Interviewer: The target is a thioredoxin family protein from Chitinibacteraceae.

Target sequence: MKVTLYGPNTKVCHRAEVVLRQTLKAMGASVELEMVRDTAHIRAAHVTAPPEIEVDGHIVSCGRVPTSAEVVAWLDLH

Starting minibinder: MSEGERRRLQRLSLRALSVLARLAENLLEVVGGNRKARRVVRRARRFVRRARRDPSIPLSDIGRMMDMVVEALYHLEFALAAQ

Structure prediction before any mutation:
Amino acid sequence: MKVTLYGPNTKVCHRAEVVLRQTLKAMGASVELEMVRDTAHIRAAHVTAPPEIEVDGHIVSCGRVPTSAEVVAWLDLH
Amino acid sequence: MSEGERRRLQRLSLRALSVLARLAENLLEVVGGNRKARRVVRRARRFVRRARRDPSIPLSDIGRMMDMVVEALYHLEFALAAQ
């Protein structure tokens, strides 16, 4: 399972990163976590509403900070 | 959502909450001096003890508690970086 967060180092994107990282850590999830912060790479991926979170290539969240309950649910479905 | 799925999510969420509370407690010991974060951690630990004995605890209650602990972790990490 691979989880990717696209977003520059803004306050909103940093909050999303903390929720994602801490919840994944707390679950003991064996997850490949990738952070894409470089603006050029974000644009090349056609991300228009960062923070954007993808699980195994599927968009699960964009334009907002996810809740920890959402993160748990995403991983339970995969 | 099926009852089986709900119970699975309940177990996963409580495990996650218990670990989040421990992470916040560990960070409090390093950073120190945060009454609000301490109250959140104590509240979360009491909640986990109660919820483990009560399978009827709603997922939304667990989720709200997790959100509170992660908010505390965010602020504690910020405070640590300022040291």

Every structure and every effect on binding here comes from computation, not experiment.

Would M66H+V70R make the binder better?

Designer: Probably not; it looks far worse. On binder helix 3, M66 rests against target S68, A69 and V72, and V70 against target V18 and V19. The variant has no reliable pose, perhaps because these largely nonpolar patches suit polar replacements poorly.

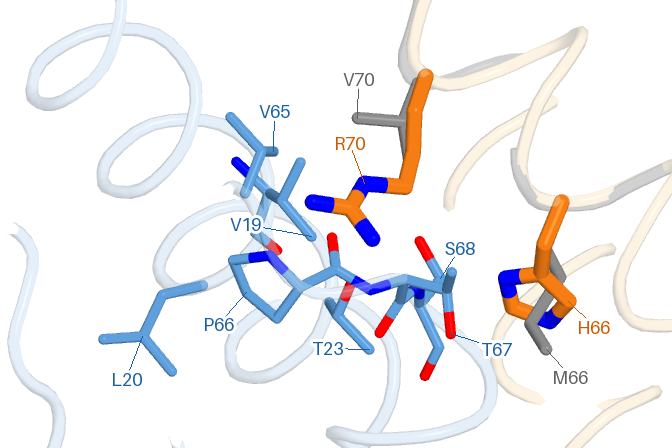
M66H+V70R overlaid on the earlier pose near target V19 and S68, with old side chains gray, new ones orange and target residues blue. The close-ups each come from a single predicted structure, whose polar contacts are dashed; the discussion ignores those that don't recur across predictions.

Interviewer: With L12K+S13A, would the binder hold on more firmly?

Designer: No, far less firmly, by prediction. On binder helix 1, L12 leans on target D76 and S13 grazes target V72. Lysine could in principle pair with that aspartate, but no dependable complex emerges.

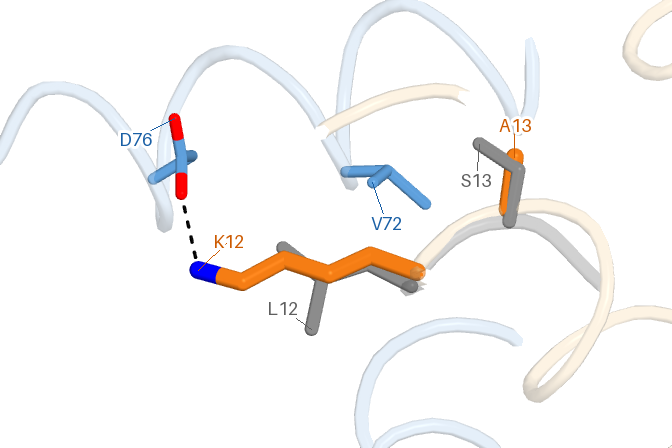
L12K+S13A beside target V72 and D76.

Interviewer: Verdict on A16Y+Y74L?

Designer: Strongly detrimental in the model. Binder A16 just brushes target A26, M27 and V72, while Y74 covers target H14, R15 and V18. Crowding the first site or underfilling the second could explain why the pose becomes uncertain.

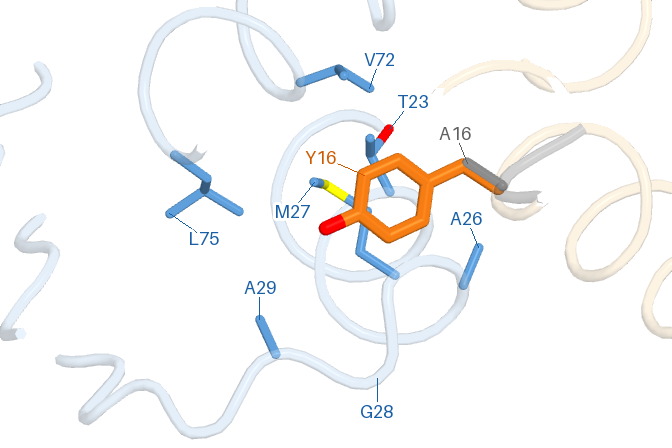
A16Y overlaid on the earlier pose near target A26, M27 and V72.

Interviewer: Would E71D+Y74N improve the binder?

Designer: Probably not; it looks much worse. Both edits shrink contacting side chains: binder E71 forms a salt bridge with target R15, and Y74 lies against that same arginine. No convincing pose remains, possibly because asparagine cannot replace the ring's broad surface.

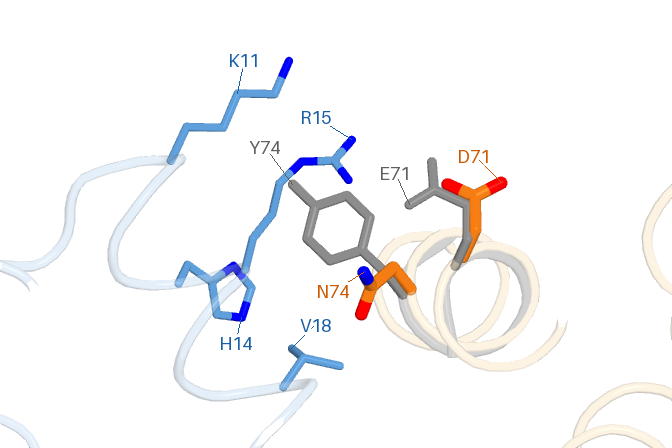
E71D+Y74N overlaid on the earlier pose near target H14, R15 and V18.

Interviewer: Would L9D+L23P give a firmer hold?

Designer: No, a far weaker one is predicted. Binder L9 touches target D76, and L23 touches target K25. Aspartate may repel D76, and proline may disrupt helix 1. The variant cannot be placed reliably.

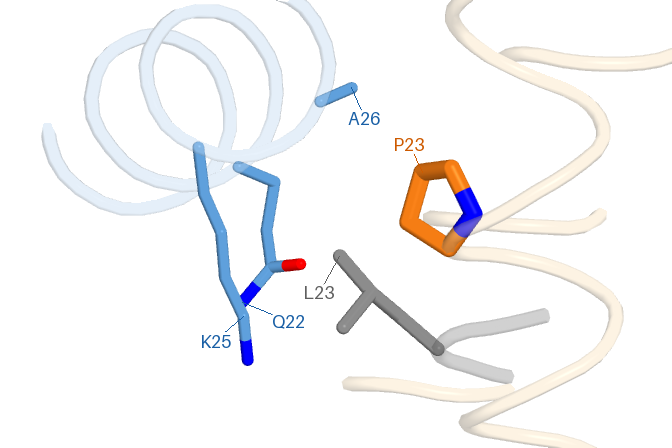
L23P beside target Q22, K25 and A26.

Interviewer: Your verdict on R8E+L9V?

Designer: Predicted to be very detrimental. Binder R8 and L9 both contact target D76, the arginine through a salt bridge. Glutamate would put like charges together and valine has less reach, which may be why no clear pose appears.

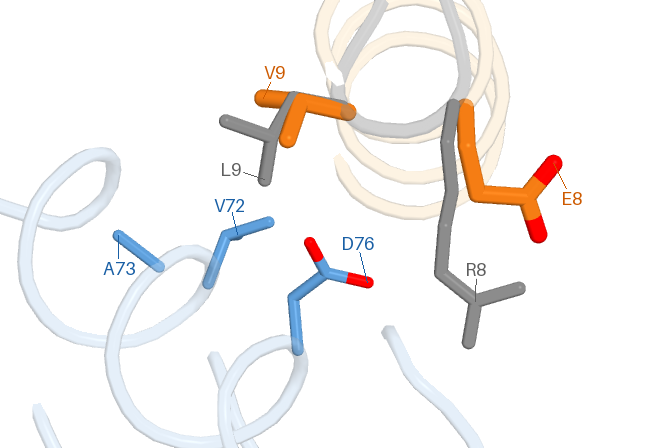
R8E+L9V overlaid on the earlier pose near target A73 and D76.

Interviewer: Would A16I+M66E make it better?

Designer: Probably not; it looks worse. Binder I16 fits against target T23, A26 and S68, where alanine hardly touched the target. E66 hydrogen-bonds to target S68 and meets T67, but gives up methionine's contacts with A69 and V72. The pose shifts: binder L9 and L12 move from target D76 to V72, and binder V19 leaves target A26. The local gains apparently don't repay that rearrangement.

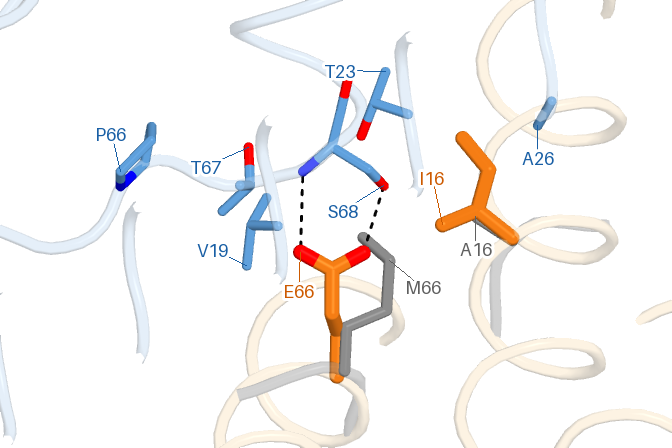
A16I+M66E near target T23, A26, T67 and S68, with the old binder overlaid on the new pose.

Interviewer: With V19L+Y74L, would it grip more tightly?

Designer: No, the expected grip is far looser. Binder V19 sits against target A26, where leucine adds bulk, and Y74L again removes the ring from target H14, R15 and V18. With the pose unresolved, either edit could be responsible.

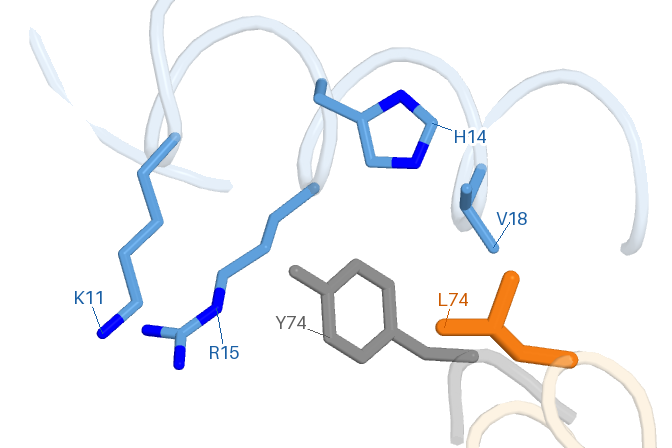
Y74L beside target H14, R15 and V18.

Interviewer: Verdict on L73I+Y74F?

Designer: Strongly detrimental, as computed. Binder I73 retains leucine's contact with target Q22. F74 keeps target H14 and V18 but loses R15, and binder L23 parts from target K25. Tyrosine's hydroxyl may matter, though isoleucine's poorer fit in helices could contribute.

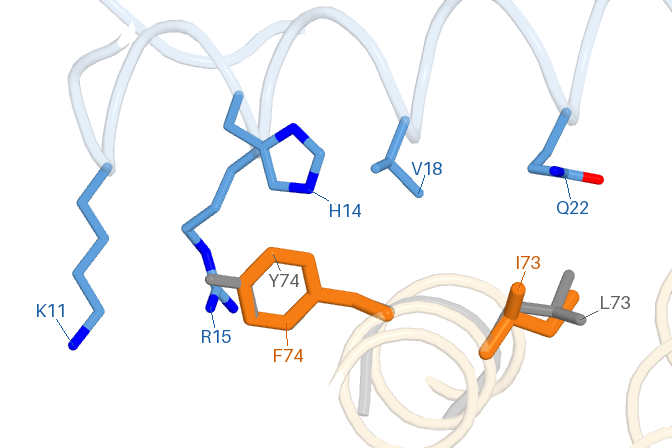
L73I+Y74F beside target H14, R15, V18 and Q22.

Interviewer: Would R8Y+L9K help?

Designer: Probably not; it looks far worse. Tyrosine cannot make binder R8's salt bridge to target D76, and a positive charge replacing the neighboring leucine seems no substitute. The binder finds no trustworthy pose.

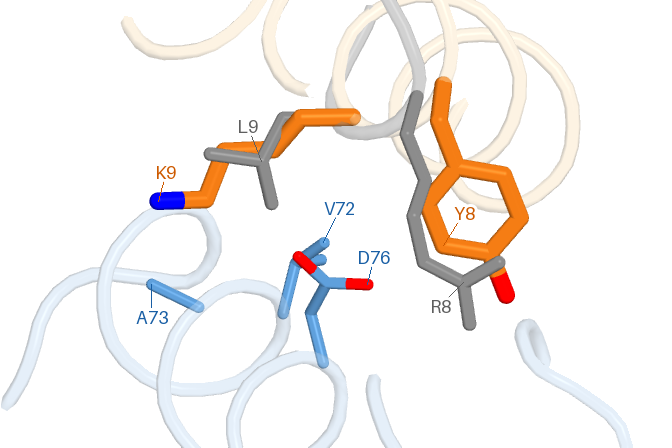
R8Y+L9K overlaid on the earlier pose near target A73 and D76.

Interviewer: Would M66R+Y74F make it hold more firmly?

Designer: No, much less firmly, the prediction says. A charge replaces the methionine facing target A69 and V72, and the ring beside target R15 loses its hydroxyl. Either might account for the uncertain placement. The starting sequence remains the best design so far.

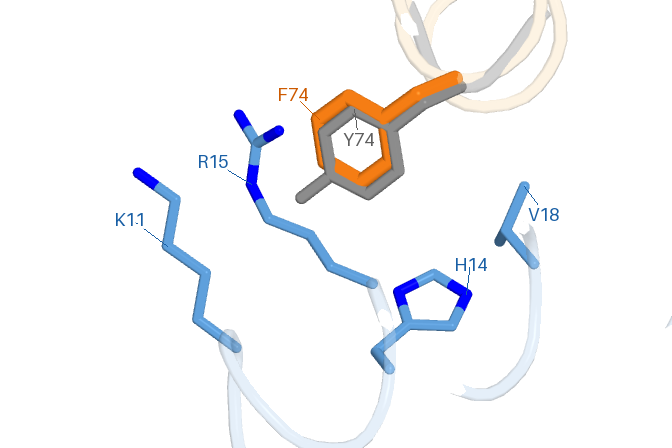
Y74F overlaid on the earlier pose near target H14, R15 and V18.

Interviewer: And the verdict on R15F+L23D in the binder?

Designer: Predicted to be beneficial, so this becomes the best design so far. Binder R15 has no stable contact, whereas F15 meets target M27. D23 only skims target Q22 and K25, giving up leucine's packing on K25. The gain might come from the new nonpolar contact or from placing a negative charge near that lysine.

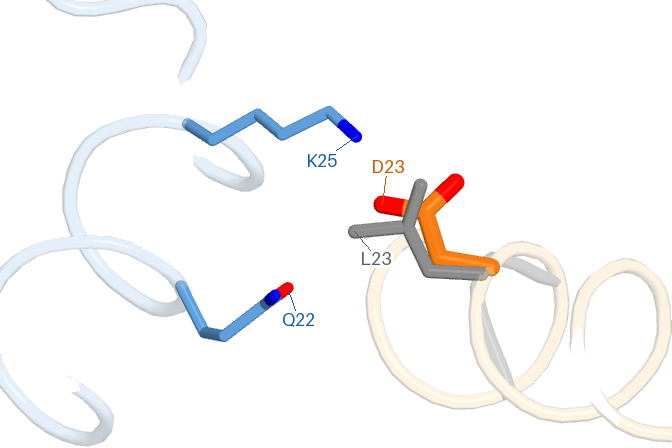
L23D beside target Q22 and K25.

Interviewer: Would adding A16F+V70L make that design better?

Designer: Probably not; it looks far worse. Binder A16 lightly touches target A26 and M27, and V70 nestles against target V18 and V19. Both replacements are nonpolar but larger, so the lack of a credible pose suggests crowding.

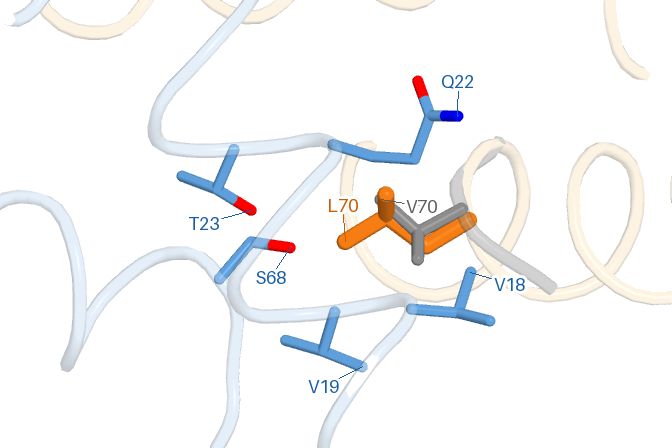
V70L overlaid on the earlier pose near target V18 and V19.

Interviewer: With F78V+L80R, would the hold be firmer?

Designer: No, it is modelled as less firm. Neither position contacts the target consistently, before or after, yet binder E77 loses its salt bridge to target R21. The harm may therefore be indirect.

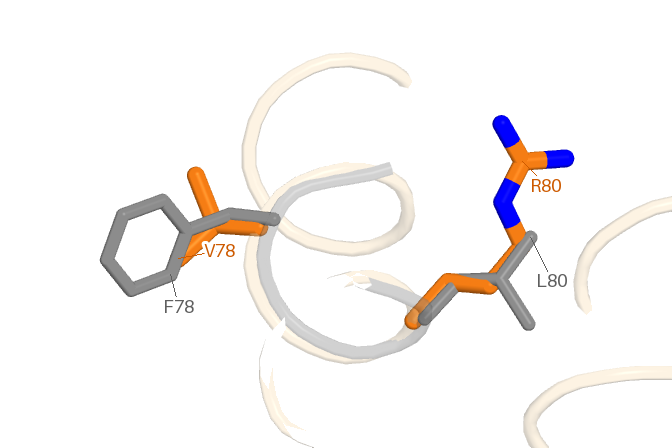
F78V+L80R, with no target residue near enough to draw.

Interviewer: Verdict on N26S+E71D?

Designer: About neutral in the prediction, so neither edit is kept. Binder position 26 has no lasting contact either way, and D71 preserves the salt bridge to target R15. That hints that Y74N was the main problem in E71D+Y74N.

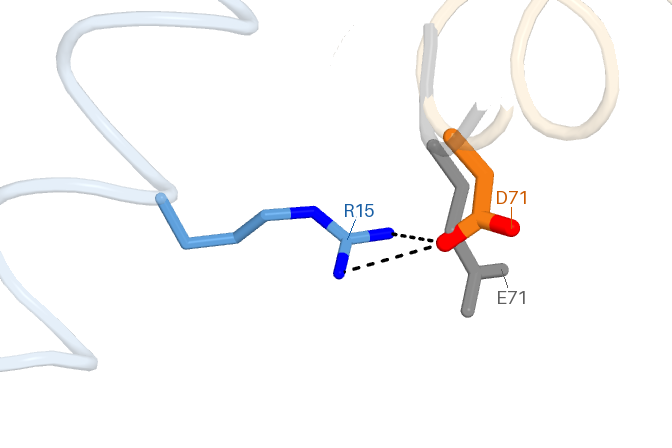
E71D beside target R15.

Interviewer: Would Q10R+F15R make the binder better?

Designer: Probably, yes, and both edits are kept. Restoring binder R15 removes the contact with target M27, position 10 has no regular partner before or after, and binder M66 loses target V72. These contacts don't explain the gain.

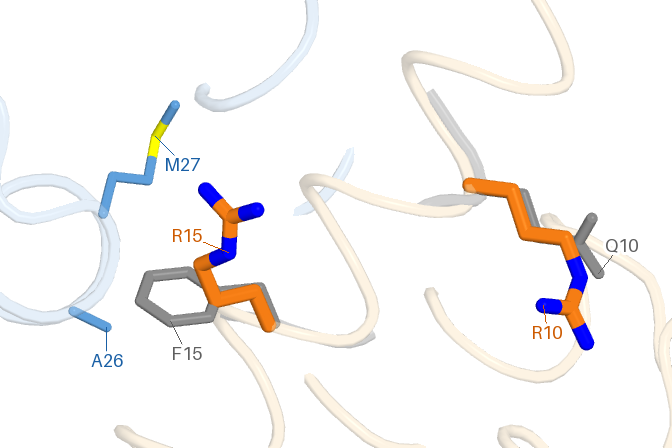
Q10R+F15R with target A26 and M27.

Interviewer: With A16L+R22K, would that design hold the target more firmly?

Designer: No, it is predicted to hold far less firmly, so neither edit is kept. On binder helix 1, A16 only grazes target A26 and M27, and R22 has no consistent target partner. The variant lacks a reliable pose. Lysine preserves the charge at 22, so crowding by leucine is the likelier cause, in keeping with the other variants that enlarge position 16.

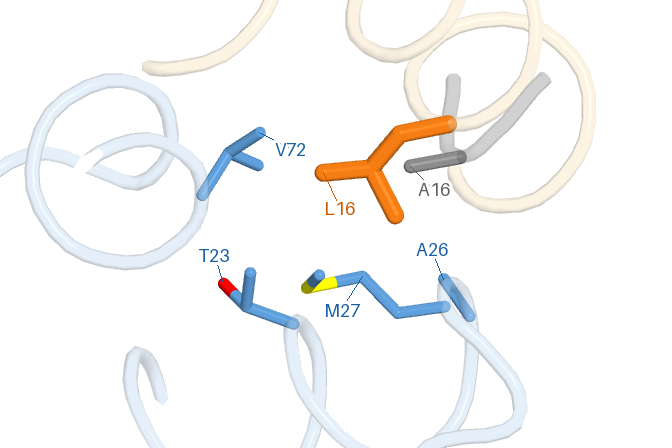
A16L beside target T23, A26, M27 and V72.

Interviewer: Which design is best overall?

Designer: The one produced by Q10R+F15R: MSEGERRRLRRLSLRALSVLARDAENLLEVVGGNRKARRVVRRARRFVRRARRDPSIPLSDIGRMMDMVVEALYHLEFALAAQ

It differs from the start by Q10R+L23D and is predicted to be far better, with a confidently modelled interface. In it, binder D23 forms a salt bridge with target K25, L9 also reaches target A73, and F78 touches target H14. Neither edit appears alone, so their shares of the gain are unknown.

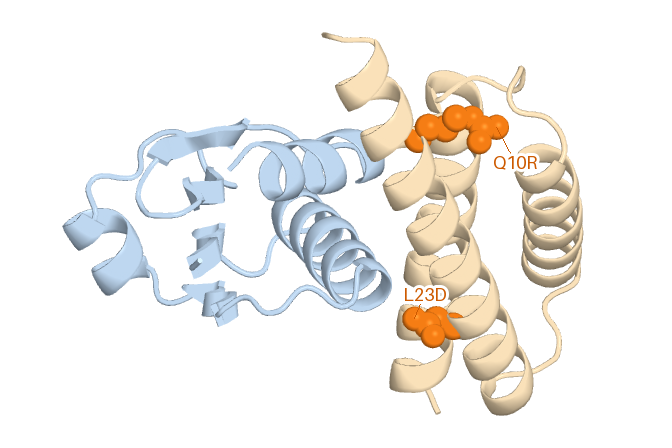
The final complex, with the target pale blue, the binder pale orange and the Q10R+L23D side chains as orange spheres.

Interviewer: What does this target want from a binder?

Designer: The predictions favor two helices that answer its charges: binder R8 opposite target D76, D23 opposite K25, E77 opposite R21, and either glutamate or aspartate at 71 opposite R15. Binder D67 adds a hydrogen bond to the backbone of target S68.

For packing, they favor binder L9 and L12 against target D76, V19 and L20 against A26, M66 against S68 and A69, and L73 against Q22. They also favor a compact valine at binder position 70, a small alanine at 16, and tyrosine at 74 across target H14, R15 and V18.

They disfavor bulk at binder positions 16 and 70, polar or charged residues at 9, 12 and 66, proline within helix 1, and replacing R8 or Y74. Because the edits come in pairs, each of these preferences is an inference.